Interviewer: A tryptophan on one strand of our target, an acyl-CoA thioesterase from Actinomycetes, offers a broad ring to a nanobody binder. Both chains are numbered sequentially, without an antibody numbering scheme.

The target is: MAFEAQIPMRWGDMDTYGHINNAVFVTYLEQARVAAFASRPTDQTGNRMLSSGIVVVEHTIRYRRQVPFSSTPLRAVLWIGEVKSASYTTHYELWNDSAQPPELAATASTILAPINFETGRPRRLTPEEREYLLSFTAPEGSD

The starting nanobody is: EVQLVESGGGVVQPGGSLRLSCVASRIDFDESYFAWYRQTPGNQRDWLATISAFNTKDYADSVKGRFTVSRDNAKNTVYLQMNSLRPEDTALYYCRDQLEDYWGQGTLVTVSS

The two are predicted to dock like this:
């Protein structure tokens, strides 16, 4: 099931044209991931899965509409796409809910890779981490 | 050249149901997102529902719980399932490509009181 979060905009996020700066969207993607994975389960050693040693490999952002500043938060819809042995992809839609109707502001993806905290080297996802990530499915298309 | 063609309108009694279809051609359907609107004479078009390329759905309060939007990418078709229809739902119904700002010609729904 896809995750939803409310991402507040800050006055300082605007560019000189009165719209949210395109570079700031990367911070909104991070806020969405933090919110989505805040309740991640513990592993067999009692440590929270995916809690540290996760690096961003790549962001892809497609901007669909400019977003003026608003006290209405952006609505992030987040799910996990491909889960490989040593990486996974997070997908996002960012919605401007201050518009009527709501407008799709951006779509994005982030490739993330776990590392071994002590060695700094890439590591494989555990079966438990893999199962957890796969629980974040795309929005259902059924009627 | 871009065409959005609505169909499935008709006359129905209060409490009845209809399913509208919108077939898109010459559009990058899988990359776009779509909405349904309706219009009565002398009024502006009212937004009803939106569906993203990834099936994120939004509804106007006036139709929430009664109408369901869906899409079939294999058929390049967007649907609006309308249940528990009321006389105030009588209108011309349009689909719109929200990304590229294209409109269909509309299909008429009449709910007789």
């Amino acid at each position: 099931m896809a995750f939803e979060a409310q991402i507040p905009m800050r006055w300082g996020d605007m560019d000189t044209y009165g719209h949210i700066n395109n570079a700031v969207f990367v911070t909104y993607l991070e806020q969405a991931r933090v919110a989505a994975f805040a309740s991640r389960p513990t592993d067999q050693t009692g440590n929270r899965m995916l809690s540290s040693g996760i690096v961003v490999v790549e962001h892809t952002i497609r901007y669909r509409r400019q977003v003026p500043f608003s006290s209405t938060p952006l609505r992030a819809v987040l799910w996990i796409g491909e889960v490989k042995s040593a990486s996974y992809t997070t997908h996002y839609e960012l919605w401007n809910d201050s518009a009527q109707p709501p407008e799709l502001a951006a779509t994005a993806s982030t490739i993330l890779a776990p590392i071994n905290f002590e060695t700094g080297r890439p590591r494989r996802l555990t079966p438990e981490e893999r199962e957890y990530l796969l629980s974040f499915t795309a929005p259902e298309g059924s009627d | 050249e871009v065409q959005l063609v609505e169909s499935g309108g008709g006359v129905v009694q209060p409490g009845g149901s209809l399913r509208l279809s919108c077939v898109a051609s010459r559009i990058d359907f899988d990359e776009s997102y779509f909405a349904w609107y309706r219009q009565t004479p002398g009024n502006q078009r009212d937004w009803l529902a939106t569906i993203s390329a990834f099936n994120t759905k939004d509804y106007a309060d006036s139709v929430k719980g009664r109408f369901t939007v869906s899409r079939d990418n294999a058929k390049n078709t967007v649907y609006l399932q309308m249940n528990s229809l009321r006389p105030e739902d009588t209108a011309l119904y349009y689909c719109r490509d929200q990304l590229e700002d294209y409109w269909g010609q509309g299909t008429l729904v009449t709910v007789s009181s």

What surrounds that tryptophan?

Designer: It is the target's Trp95, in a site that includes hydrophobic Trp79 and Leu104, acidic Glu93, and basic Arg62, Arg64, Arg65 and Arg75. Every structure and outcome here comes from comparing computed predictions, and none is measured.

Interviewer: Take the binder's Lys57 to Ser, in CDR2. The lysine only grazes the target's Glu140, Gly141 and Ser142. Is this mutant predicted to bind worse than the starting design?

Designer: Yes, far worse. The model cannot place it confidently on the target. Such faint contacts don't explain the loss, and Lys57 stays.

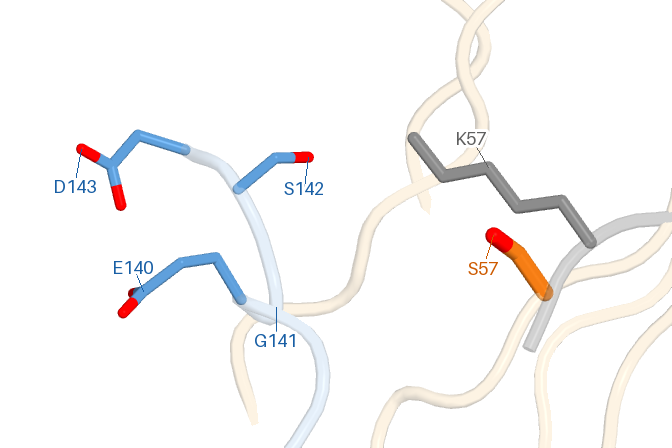
Lys57 to Ser near target residues Glu140, Gly141 and Ser142, with the old side chain gray, the new one orange and the target's residues blue. Dashes in these pictures mark polar contacts in a single prediction; the description keeps to bonds found in a majority of the models.

Interviewer: In CDR3, the binder's Leu99 rests against the target's Arg64, and its backbone hydrogen-bonds to Arg65. Does Leu99 to Gln make the binder less effective in the model?

Designer: No, more effective. Gln99 keeps the backbone bond and adds a hydrogen bond to Arg64, while the binder's Glu31 gains a backbone bond to that same arginine. An amide probably suits this polar spot better than leucine's hydrocarbon. This becomes the best design so far.

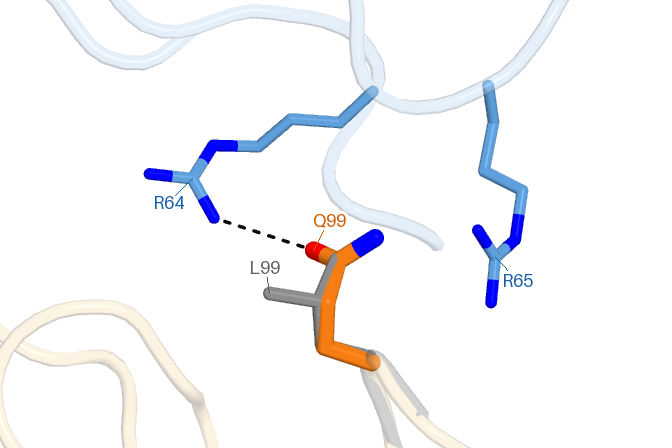
Leu99 to Gln beside the target's Arg64 and Arg65.

Interviewer: The binder's Ser52, in CDR2, hydrogen-bonds to the target's Glu93 and sits against Trp95. Would I regret ordering Ser52 to Gln?

Designer: Probably, since predicted binding gets far worse, with no reliable pose. Glutamine can form hydrogen bonds too, but it may be too long for the space serine occupies.

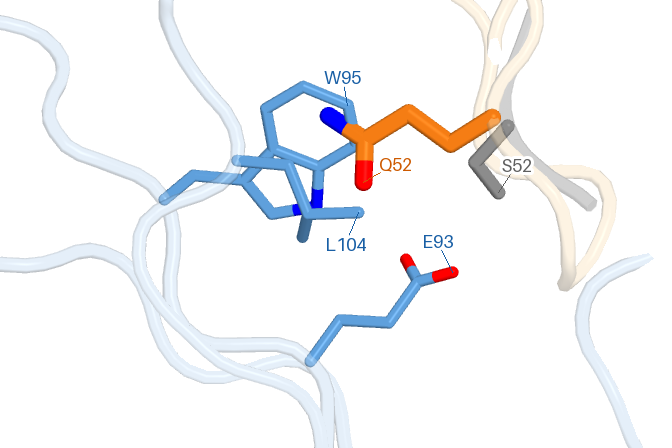
Ser52 to Gln, laid onto the earlier design's pose, with the target's Glu93, Trp95 and Leu104.

Interviewer: In CDR1, the binder's Tyr33 lies against the target's Trp95 and Leu104 and hydrogen-bonds to the Leu104 backbone. Is Tyr33 to His expected to engage the target more strongly?

Designer: No, less strongly. His33 touches Leu104 but loses Trp95 and the hydrogen bond, and the binder's Glu31 loses its salt bridge to the target's Arg62. The smaller ring seems unable to span what tyrosine does.

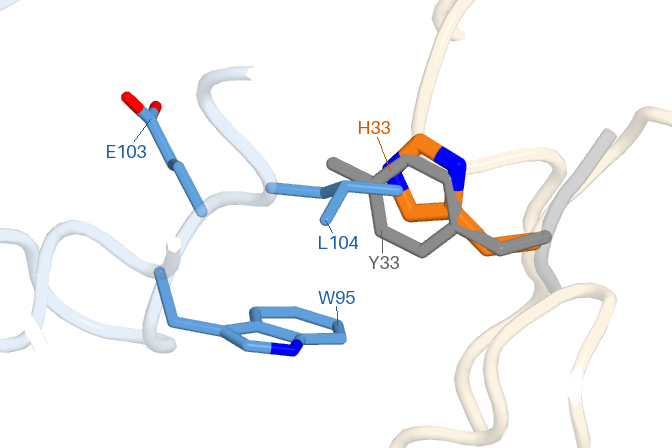
Tyr33 to His beside the target's Trp95, Glu103 and Leu104.

Interviewer: If the binder carried Tyr33 to Glu, replacing that ring against Trp95 and Leu104 with an acid, would predicted binding get stronger?

Designer: No, it would weaken greatly, and no dependable pose emerges. A carboxylate is likely a poor match for those hydrophobic side chains, and it cannot donate a hydrogen bond as tyrosine can.

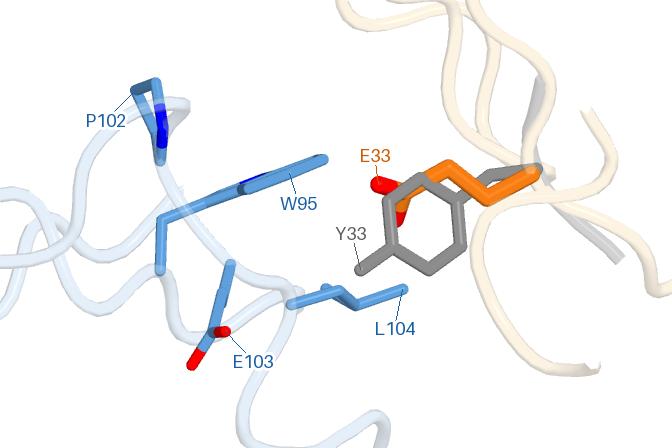
Tyr33 to Glu, laid onto the earlier design's pose, with the target's Trp95, Pro102, Glu103 and Leu104.

Interviewer: The binder's Gln98, in CDR3, bonds through its backbone to the target's Arg65. How would Gln98 to Lys change the modelled engagement?

Designer: It weakens it. The backbone bond survives, so the contacts don't account for the decline. A positive charge near the target's arginines may be unwelcome. Gln98 stays.

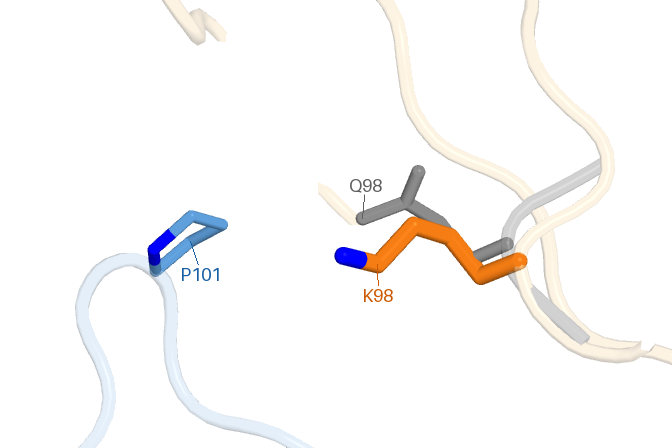
Gln98 to Lys near the target's Pro101.

Interviewer: In CDR2, the binder's Asn55 leans on the target's Pro139 and Glu140. Is the Asn55 to Val mutant predicted to bind worse than the best design so far?

Designer: No, better. Val55 lies against the target's Trp79 instead, and its backbone hydrogen-bonds to Glu93. The binder's Phe54 also gains contact with the target's Thr107, and Gln98 gains a hydrogen bond to the target's Pro102 backbone. A small hydrophobic group on Trp79 plausibly settles the loop against the strands. Val55 joins Gln99 in the best design so far.

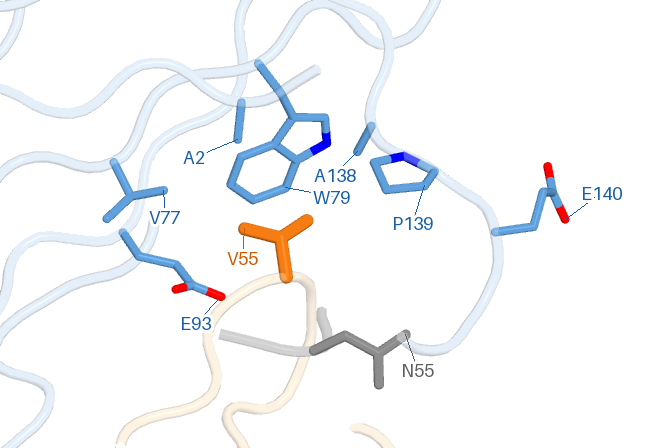
Asn55 to Val among the target's Trp79, Glu93, Pro139 and Glu140.

Interviewer: The binder's Tyr33 still touches the target's Trp95 and Leu104 and bonds to the Leu104 backbone. Does Tyr33 to Ile make the binder less effective in the model?

Designer: Yes, far less. Ile33 retains only the Leu104 contact, and the binder's Gln99 loses its hydrogen bond to the target's Arg64. Being hydrophobic is apparently not enough without tyrosine's reach and polar tip.

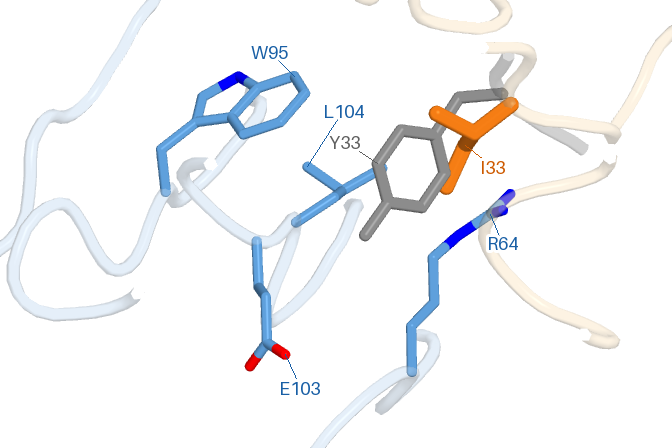
Tyr33 to Ile with the target's Arg64, Trp95 and Leu104.

Interviewer: The binder's Asp58, in CDR2, forms a salt bridge with the target's Arg75. Would I regret ordering Asp58 to Tyr?

Designer: Not really; predicted binding is about the same. Tyr58 hydrogen-bonds to the target's Arg75 and Asp97 and lies against both, as well as Trp95 and Pro102. The broader contact may simply offset the lost salt bridge. With no clear gain, Asp58 stays.

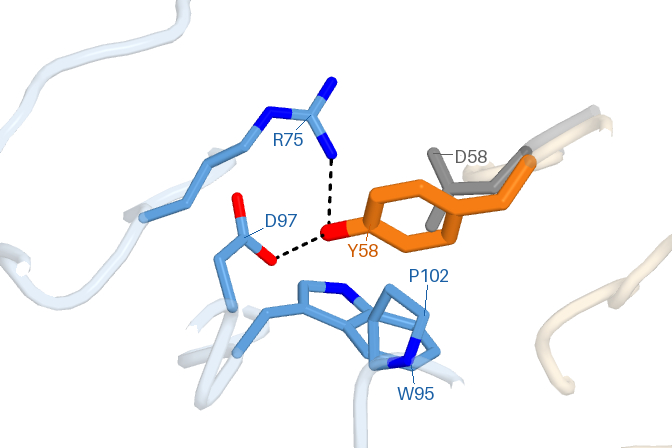
Asp58 to Tyr among the target's Arg75, Trp95, Asp97 and Pro102.

Interviewer: The binder's Gln98 now bonds to the target's Pro102 backbone as well as Arg65. Is Gln98 to Asp expected to engage the target more strongly?

Designer: No, far less strongly. Asp98 keeps the Arg65 bond and forms a salt bridge with the target's Arg64, but the Pro102 bond goes. In the binder, Glu31 loses its own bridge to Arg64, Phe54 its contact with Thr107, and Val55 its bond to Glu93. The new acid may compete with Glu31 and shift the fit, so a new salt bridge can cost more than it brings.

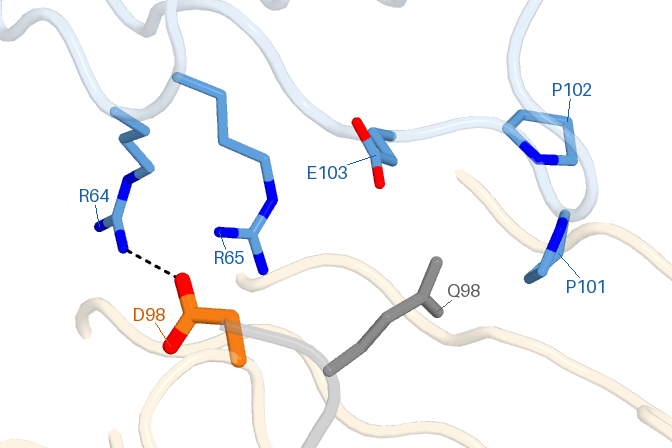
Gln98 to Asp near the target's Arg64, Arg65 and Pro102.

Interviewer: If the binder carried Ser52 to Tyr, where serine meets the target's Glu93 and Trp95, would predicted binding get stronger?

Designer: No, it would be much weaker, with no convincing placement on the target. As with glutamine, the likely trouble is size: a hydroxyl on a large ring cannot sit where serine's does.

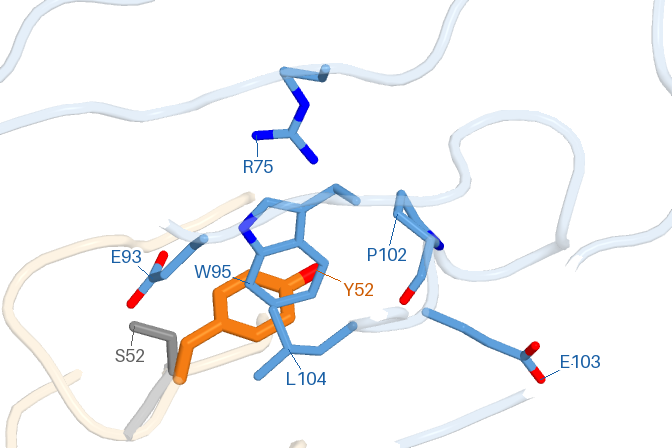
Ser52 to Tyr, laid onto the earlier design's pose, with the target's Glu93, Trp95 and Leu104.

Interviewer: The binder's Val55 rests on the target's Trp79, with a backbone bond to Glu93. How would Val55 to Asp change the modelled engagement?

Designer: It weakens it greatly. Asp55 loses both contacts and lies against the target's Glu140, much as asparagine did. That supports a preference for a hydrophobic side chain here, and the nearby glutamates may also repel an acid.

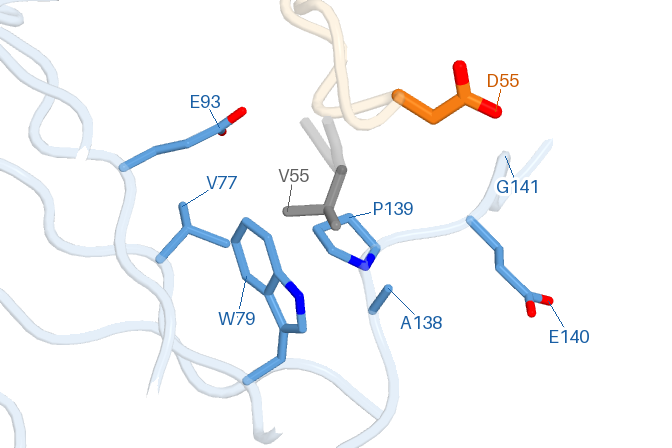
Val55 to Asp among the target's Trp79, Glu93 and Glu140.

Interviewer: Tyr33 to Phe removes just the hydroxyl from the binder residue that touches the target's Trp95 and Leu104 and bonds to the Leu104 backbone. Is that mutant predicted to bind worse?

Designer: Yes, far worse. Phe33 still touches both side chains, but the hydrogen bond is gone. This is the cleanest sign that the hydroxyl matters in its own right.

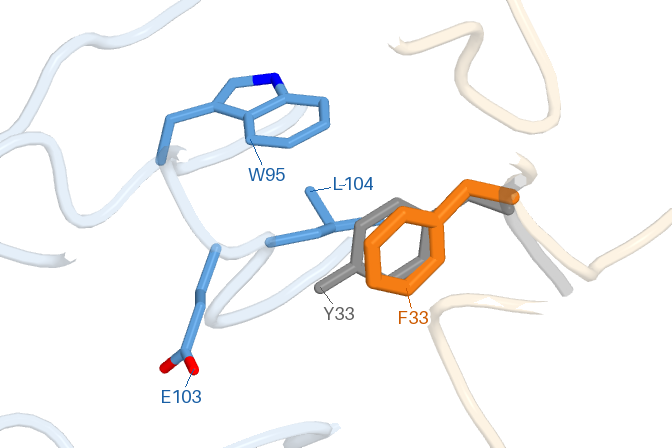
Tyr33 to Phe beside the target's Trp95, Glu103 and Leu104.

Interviewer: The binder's Ala53, in CDR2, only brushes the target's Arg64 and Glu93. Does Ala53 to Pro make the binder less effective in the model?

Designer: No, more effective. Pro53 sits against the target's Leu104. Its ring adds hydrophobic contact and may also stiffen the loop in a useful shape. The best design so far now carries Pro53, Val55 and Gln99.

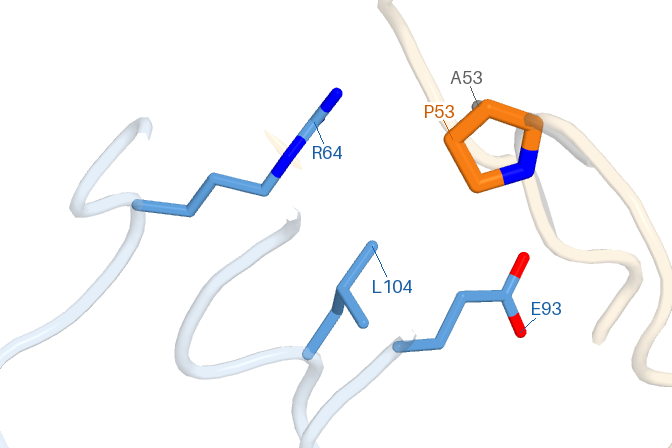
Ala53 to Pro near the target's Arg64, Glu93 and Leu104.

Interviewer: With Pro53 in place, the binder's Tyr33 has the same contacts with the target's Trp95 and Leu104. Would I regret ordering Tyr33 to Phe on this background?

Designer: Probably. Predicted binding gets worse, though less sharply than before. Again the ring contacts remain and the bond to the Leu104 backbone disappears. Proline may cushion the loss, but tyrosine stays.

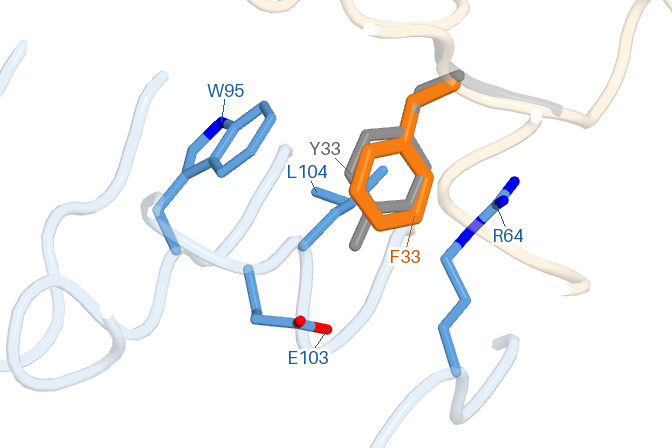
Tyr33 to Phe in the Pro53 design, with the target's Arg64, Trp95 and Leu104.

Interviewer: The binder's Gln98 still bonds to the target's Arg65 and the Pro102 backbone. Is Gln98 to Trp expected to engage the target more strongly?

Designer: No, far less strongly. Trp98 keeps the Arg65 bond and presses against the target's Arg65, Pro101 and Glu103, but loses the Pro102 bond. The binder's framework Trp47 also loses contact with Pro102, and Gln99 its backbone bond to Arg65. The bulky ring probably displaces its neighbors.

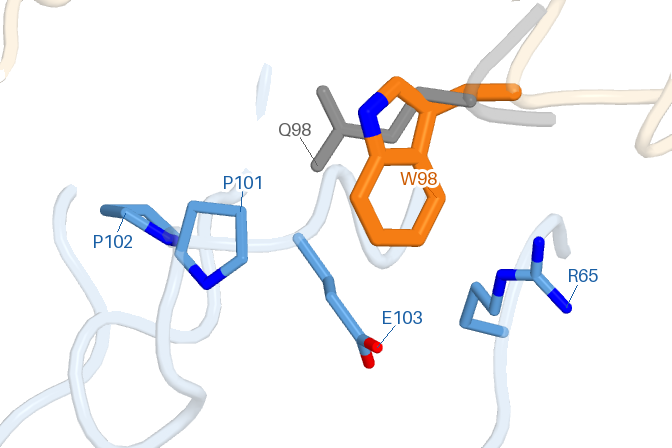
Gln98 to Trp among the target's Arg65, Pro101, Pro102 and Glu103.

Interviewer: The binder's Asp28, in CDR1, hardly reaches the target's Arg62. If the binder carried Asp28 to Glu, would predicted binding get stronger?

Designer: No, it would stay about the same. Glu28 makes no lasting contact with the target, so this position seems peripheral. Asp28 stays.

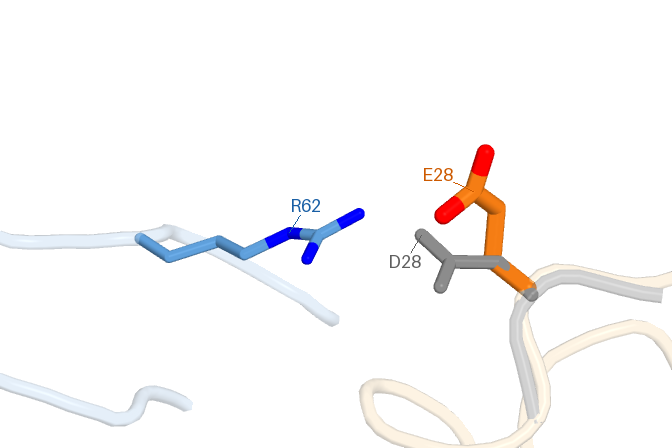
Asp28 to Glu near the target's Arg62.

Interviewer: Which design comes out best overall?

Designer: The one with Leu99 to Gln, Asn55 to Val and Ala53 to Pro. It is predicted to bind far better than the starting design, with a confidently modelled interface.

Its sequence is: EVQLVESGGGVVQPGGSLRLSCVASRIDFDESYFAWYRQTPGNQRDWLATISPFVTKDYADSVKGRFTVSRDNAKNTVYLQMNSLRPEDTALYYCRDQQEDYWGQGTLVTVSS

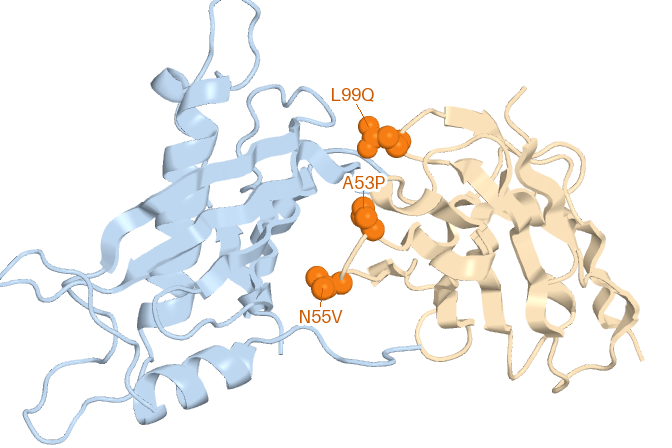
The whole final complex, with the target pale blue, the binder pale orange and the side chains that differ from the start as orange spheres.

Interviewer: So what does this target want from a binder?

Designer: The predictions favor close cover of its hydrophobic residues, secured by hydrogen bonds. The binder's Tyr33 supplies both a ring for the target's Trp95 and Leu104 and a hydroxyl for the Leu104 backbone. In CDR2, they favor small Ser52 beside the target's Glu93, Pro53 on Leu104 and hydrophobic Val55 on Trp79. The binder's Trp47, Thr50, Phe54 and Thr56 complete that surface, though no mutant tests them.

At the polar edge, the binder's Glu31, also untested, pairs with the target's Arg62 and Arg64, and neutral glutamines are favored at binder positions 98 and 99. Position 58 accepts aspartate or tyrosine opposite the target's Arg75, and position 28 takes either acid.

In the binder, the predictions argue against replacing Tyr33, enlarging Ser52, putting an acid at 55, or adding charge or bulk at 98. They also favor keeping Lys57 over serine, although its contacts don't reveal why.